The binder covers a patch of StyB, the NADH-dependent flavin reductase subunit of styrene monooxygenase, made up of a β-strand, a neighbouring short helix and the loops beside them.

Target sequence: MQRASPASFREAASRFATGVTVLTALDEHGRVCGMTANSFVTVSLSPPTVLVSVKPGRVHRAISATGRYCVNVLPDHGRELSRHFASQPNTGATPDCEIVDGLPRLQGCLAYFACEVIQYVDVSDHTLIIAEVSTCDHRDTTPLVFFSSRYHRGAGVPVER

The starting design is an 80-residue minibinder: SDTDYFEEESAEALLAALRSILTPAQLAEIAAAFSRGEGRVYRWRDRSGRRVRVNVFRSPENGTYQAYIPYLPSRSARRR

Predicted structure:
């Protein structure tokens, strides 16, 4: 079976604009760890269910050890947060966060989801982690957007009907 | 911490290691999930009646089968 090249796939995939999230969890020593992800999907409303695709690493281990994590949706000024958690997926310095119901929540985010894992599905070199949302919250502000391999501030002007 | 951890080279070996904690019915559910290529999180009572959250999966890092089993506080303990 013929497959698309990795380069062609990456180019095409980059045209799908996404928000930017940081997944946060407590590791086995109670320390905060996190990773930047743009693979966040809202799967179902009833029950409230989300999905993320996670590569192997410290955050995957922390989520697996506890069955819990937080999704933090980054605001338009969150580029440095995104870069921090994207580089060497487990950087040492932790930005300001608050522990809420045993989960790390990054300050300044426009939304968060407290997630309780229900299922792991292995796909190639990633794990799809499916979780029910126990609590979530939001604020009315503009997002950090990832499109064409670049960060953008905000979602632009709404399109009238 | 109050979390049991298991890591084995096969699903069969992991299930054998969990036999001291989980019932045969619970082990069968885990086996079925692994046969579908899935990991699961179960909220159960173990053989001794303690409330547990059983996290089972195959590690993408090294292919081993792993279980994390944190023991959950009782409802009366949580109210304190």
């Amino acid at each position: 079976m013929q497959r698309a090249s990795p380069a062609s796939f990456r180019e095409a995939a980059s045209r799908f604009a996404t928000g930017v999230t940081v997944l946060t969890a407590l590791d086995e020593h109670g320390r905060v760890c996190g990773m930047t992800a743009n693979s966040f999907v809202t799967v179902s409303l009833s029950p409230p269910t989300v999905l993320v695709s996670v590569k192997p690493g410290r955050v995957h281990r922390a989520i697996s050890a506890t069955g819990r994590y937080c999704v933090n949706v980054l605001p338009d000024h969150g580029r440095e947060l995104s870069r921090h958690f994207a580089s060497q997926p487990n950087t040492g310095a932790t930005p300001d966060c608050e522990i809420v119901d045993g989960l790390p929540r990054l300050q300044g985010c426009l939304a968060y989801f407290a997630c309780e894992v229900i299922q792991y599905v292995d796909v190639s070199d990633h794990t799809l982690i499916i979780a029910e949302v126990s609590t979530c919250d939001h604020r009315d502000t503009t997002p950090l957007v990832f499109f064409s391999s670049r960060y953008h501030r905000g979602a632009g002007v709404p399109v009238e009907r | 911490s109050d979390t049991d951890y298991f890591e084995e080279e096969s699903a069969e070996a992991l299930l054998a290691a969990l036999r001291s904690i989980l019932t045969p019915a619970q082990l069968a559910e885990i086996a079925a999930a692994f046969s579908r290529g899935e990991g699961r999180v179960y909220r159960w009572r173990d053989r001794s009646g303690r409330r547990v959250r059983v996290n089972v999966f195959r590690s993408p890092e090294n292919g081993t089968y792993q279980a994390y089993i944190p023991y959950l506080p009782s409802r009366s303990a949580r109210r304190r």

Every structure and outcome here is computed, so each verdict reflects a prediction and not an experiment. Each variant is built on the incumbent, the best design so far, and compared with it. Changes are always to the binder, and target residues are identified as such.

Is E38Q/R58E predicted to compromise recognition of the target? Loop residue E38 hydrogen-bonds to target Q119, while R58, on the binder's third strand, grazes target D122.

Result: Yes, predicted recognition is compromised, and the starting design stays. The variant cannot be placed confidently on the target. A glutamate near target D122 may be repelled, but this pair does not separate the two changes.

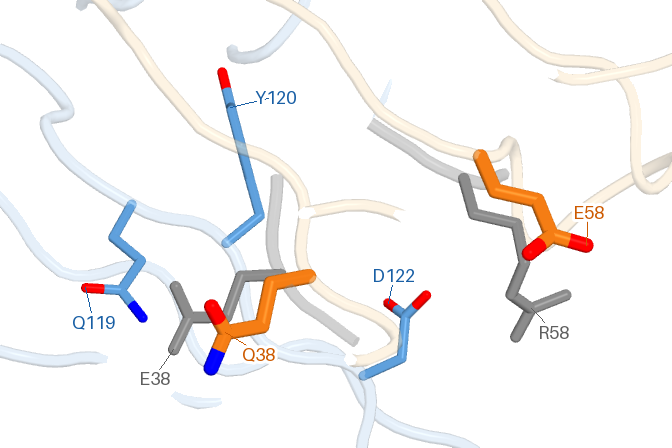
E38Q/R58E near target Q119, Y120 and D122, with old side chains in gray, new ones in orange and target residues in blue. The close-ups each come from a single predicted structure, whose polar contacts are dashed; the discussion ignores those that don't recur across predictions.

Does P70H hurt the binder's predicted binding? P70, on the fourth strand, has no consistent contact with the target.

Result: No, it helps, and P70H is carried forward. H70 hydrogen-bonds to the backbone of target A65, which proline, having no donor, cannot do. Binder G37 gains a backbone hydrogen bond with target D122, V41 packs against target I118, and E38 trades its bond to target Q119 for contact with target V121. Removing proline may also let the strand settle better.

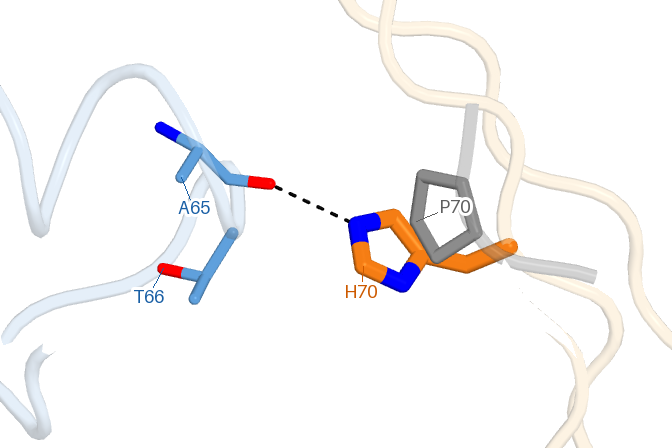
P70H beside target A65 and T66.

Is E61L likely to be harmful to binding? E61, in a binder loop, lies against target R61 and forms a salt bridge with it.

Result: Yes, likely very harmful, and the change is dropped. No reliable pose emerges. Leucine cannot pair with arginine's charge, so the lost salt bridge is a plausible cause.

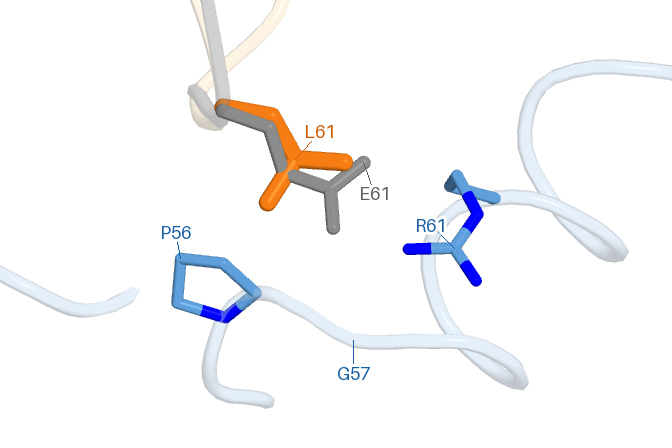
E61L with target P56, G57 and R61.

Should N55H/Y68K make this binder stickier to the target? N55, on the third strand, hydrogen-bonds to the backbone of target S64 and to target Y120, which it also rests against. Y68, on the fourth strand, packs against target A65.

Result: No, it is predicted to be far less sticky, and the incumbent stands. The docking becomes uncertain. Swapping a compact amide for a ring and an aromatic for a flexible cation could disturb both contacts with the target helix, though this variant alone cannot apportion the blame.

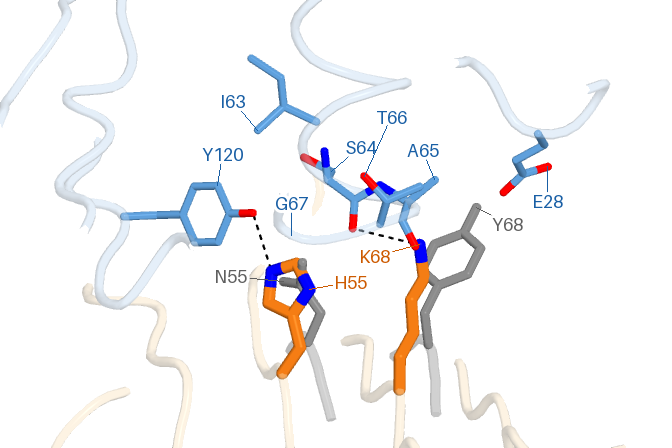
N55H/Y68K among target residues including S64, A65 and Y120.

Does F57N cost us anything in predicted binding? F57, on the third strand, sits against target S64 and Y120.

Result: No cost; predicted binding holds, but without a gain the incumbent stays. N57 still touches target Y120, and binder Y68 picks up target S64, amid other small rearrangements. An aromatic ring seems dispensable here, perhaps because a neighbour covers for it.

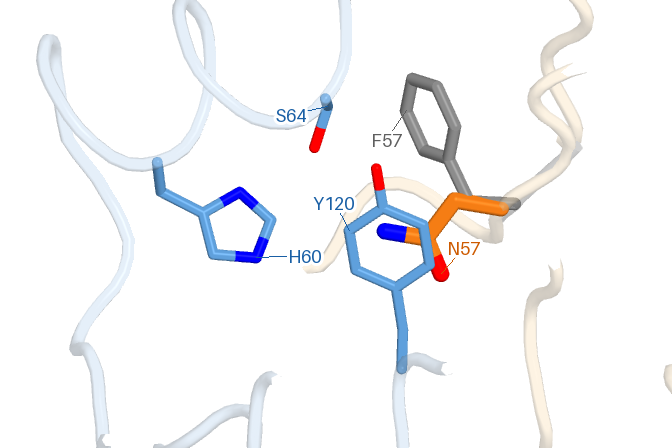
F57N with target H60, S64 and Y120.

Is E61Y expected to compromise recognition? It replaces the loop glutamate that pairs with target R61.

Result: Yes, predicted recognition is badly compromised, and E61 is kept. No dependable placement is found. Tyrosine can stack against arginine and form hydrogen bonds, yet it fails as leucine does, suggesting that the negative charge is what matters.

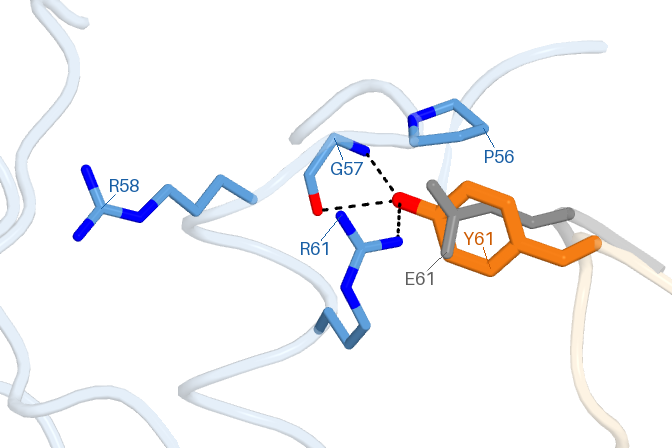
E61Y near target P56, G57, R58 and R61.

Does R43L hurt binding in the prediction? R43, on the second strand, lies against target E116, forms a salt bridge with it and hydrogen-bonds to the backbone of target G67 and V117.

Result: No, predicted binding is essentially unchanged, and so is the incumbent. L43 makes no lasting target contact, while binder E38 regains target Q119 and binder E61 meets target P56. The arginine's bonds may be worth little because water competes for them, or the shifts elsewhere may compensate.

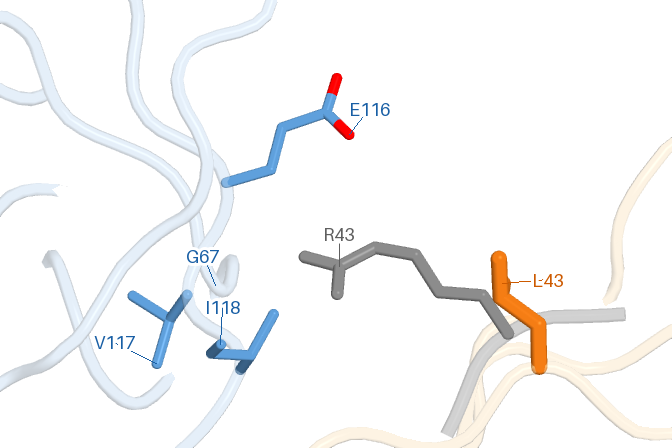
R43L with target G67, E116, V117 and I118.

Is N55H alone likely to be harmful to binding? This time the asparagine linking target S64 and Y120 changes while binder Y68 remains.

Result: Yes, likely harmful, though less so than the double change, and N55 stays. The pose is again unreliable. Histidine can form hydrogen bonds, but its larger ring probably cannot reproduce the amide's fit between the target's helix and strand.

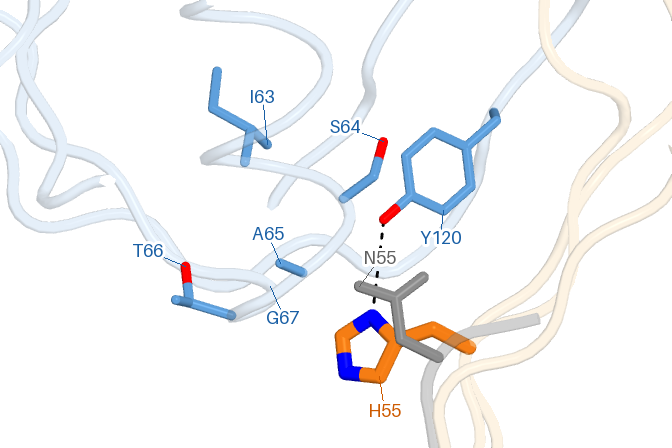
N55H with target I63 through G67 and Y120.

Should Y68N make the binder stickier? It replaces the tyrosine resting on target A65.

Result: No, less sticky by prediction, so Y68 remains. The variant has no well-defined position on the target. A small polar side chain presumably covers alanine's methyl group less well than a broad ring, a reading that also fits the variant containing Y68K.

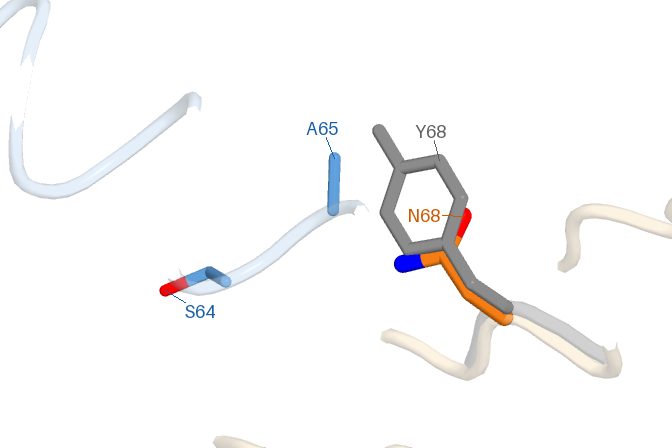
Y68N beside target S64 and A65.

Does V41G/R75A cost us any predicted binding? V41, on the second strand, packs against target V117 and I118 and shares a backbone hydrogen bond with the latter. Loop residue R75 only brushes target E116.

Result: No, predicted binding gains greatly, and this becomes the incumbent. G41 keeps the backbone bond but gives up the packing, and A75 has no stable contact. Binder E38 returns from target V121 to Q119, and binder G37 loses its bond with target D122. These contacts do not explain so large a gain, and neither change can be credited alone.

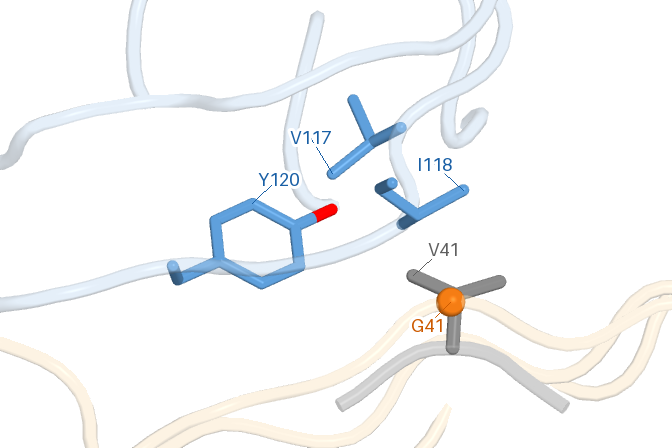
V41G with target V117, I118 and Y120.

Is R43Q predicted to compromise recognition? In the new incumbent, R43 still forms its salt bridge with target E116.

Result: No, predicted recognition is unaffected, and the incumbent is retained. Q43 offers target E116 a neutral hydrogen bond instead. Taken with R43L, this suggests that position 43 needs no positive charge, perhaps because binder R53 also pairs with that glutamate.

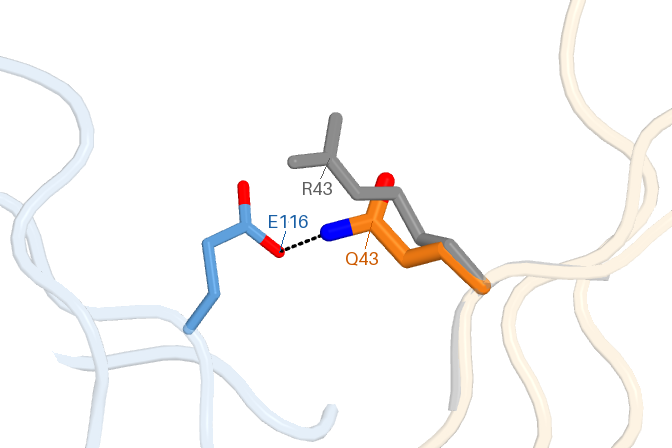
R43Q beside target E116.

Would R40M hurt modelled binding? R40, on the second strand, leans on target Q119.

Result: No, modelled binding is about the same, and the change is not adopted. M40 keeps that contact, although binder N55 loses its hydrogen bond to target Y120. A long, flexible side chain apparently serves here with or without a charge.

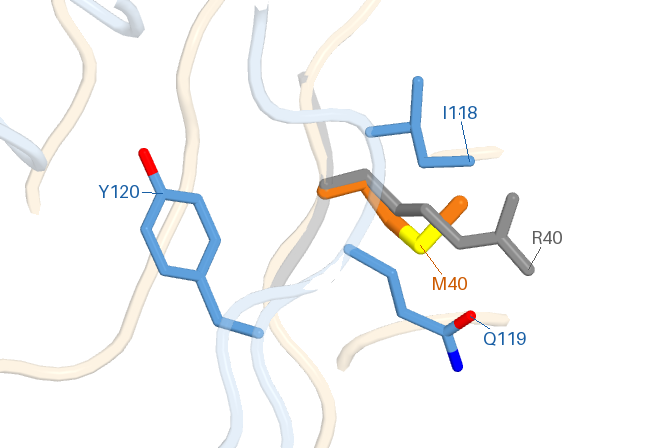
R40M with target I118, Q119 and Y120.

Is R58Y likely to be harmful to binding? R58 makes only glancing contact with target D122.

Result: Yes, likely harmful, so R58 stays. Y58 still skims the aspartate, but binder P60 loses its packing against target P56 and H60. Arginine's charge may attract target D122 even without close contact, helping to position the adjacent binder loop.

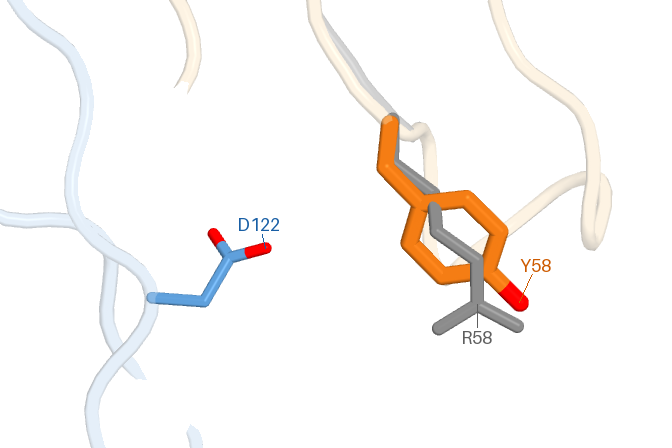
R58Y near target D122.

Should Y42A make this binder stickier? Y42, on the second strand, has no regular contact with the target.

Result: Yes, it is predicted to be stickier, and Y42A joins the incumbent. A42 just reaches target V117, binder E38 gains packing on target V121, and binder R40 leaves target Q119. These shifts offer no clear explanation; shedding bulk may let the strand sit more comfortably.

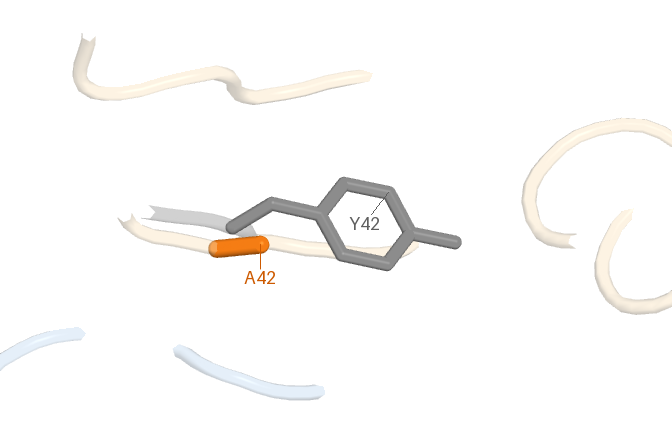
Y42A, with no target residue close enough to be drawn.

Does R58S cost us anything in predicted binding? Again the change is to the arginine at the edge of target D122.

Result: Yes, predicted binding weakens, and the incumbent stands. S58 remains marginally in touch with the aspartate, but binder F57 parts from target Y120 and binder P60 from target P56. Both a small and a large neutral replacement do worse, which points to charge and is consistent with the variant containing R58E.

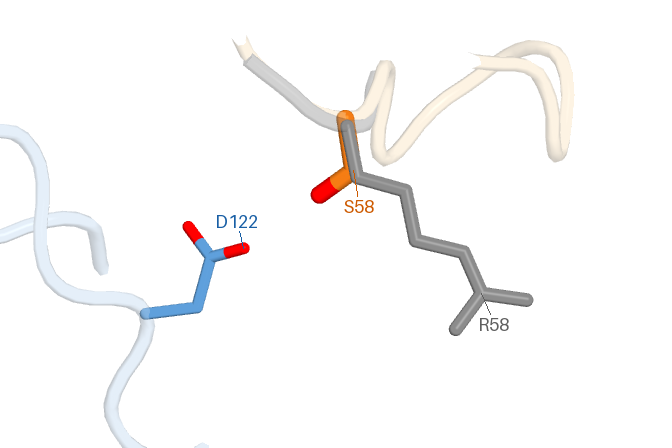
R58S near target D122.

The best design overall carries V41G/Y42A/P70H/R75A. Its modelled interface is confident, and its predicted binding is far better than that of the start.

Final sequence: SDTDYFEEESAEALLAALRSILTPAQLAEIAAAFSRGEGRGARWRDRSGRRVRVNVFRSPENGTYQAYIHYLPSASARRR

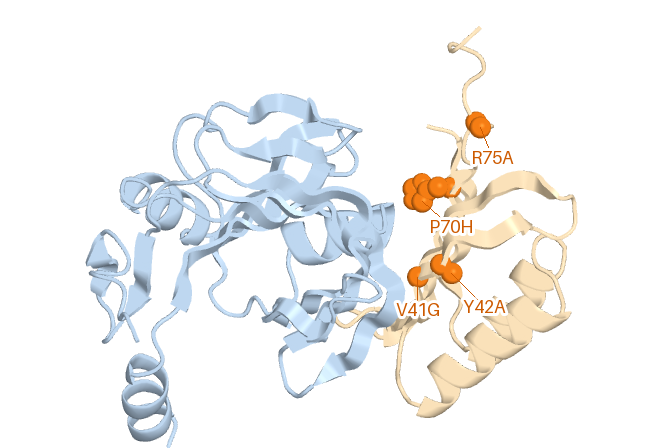
The final complex, with the target in pale blue, the binder in pale orange and side chains that differ from the start as orange spheres.

The predictions favor a binder that pairs its second strand with the target's, through backbone hydrogen bonds from G39 to target Y120 and from G41 to target I118. A small residue suits position 42, and glycine at 41 is favored together with alanine at 75. Along the target helix, they favor a compact amide at 55 reaching target Y120, tyrosine at 68 against target A65, and histidine rather than proline at 70 to bond with that alanine's backbone.

The charges most worth keeping appear to be binder E61, facing target R61, and binder R58, near target D122. Binder R53 also pairs with target E116, but it is never varied. Positions 40, 43 and 57 tolerate the replacements tried. The predictions argue against neutralizing 58 or 61, putting histidine at 55, or exchanging the ring at 68 for a small polar side chain.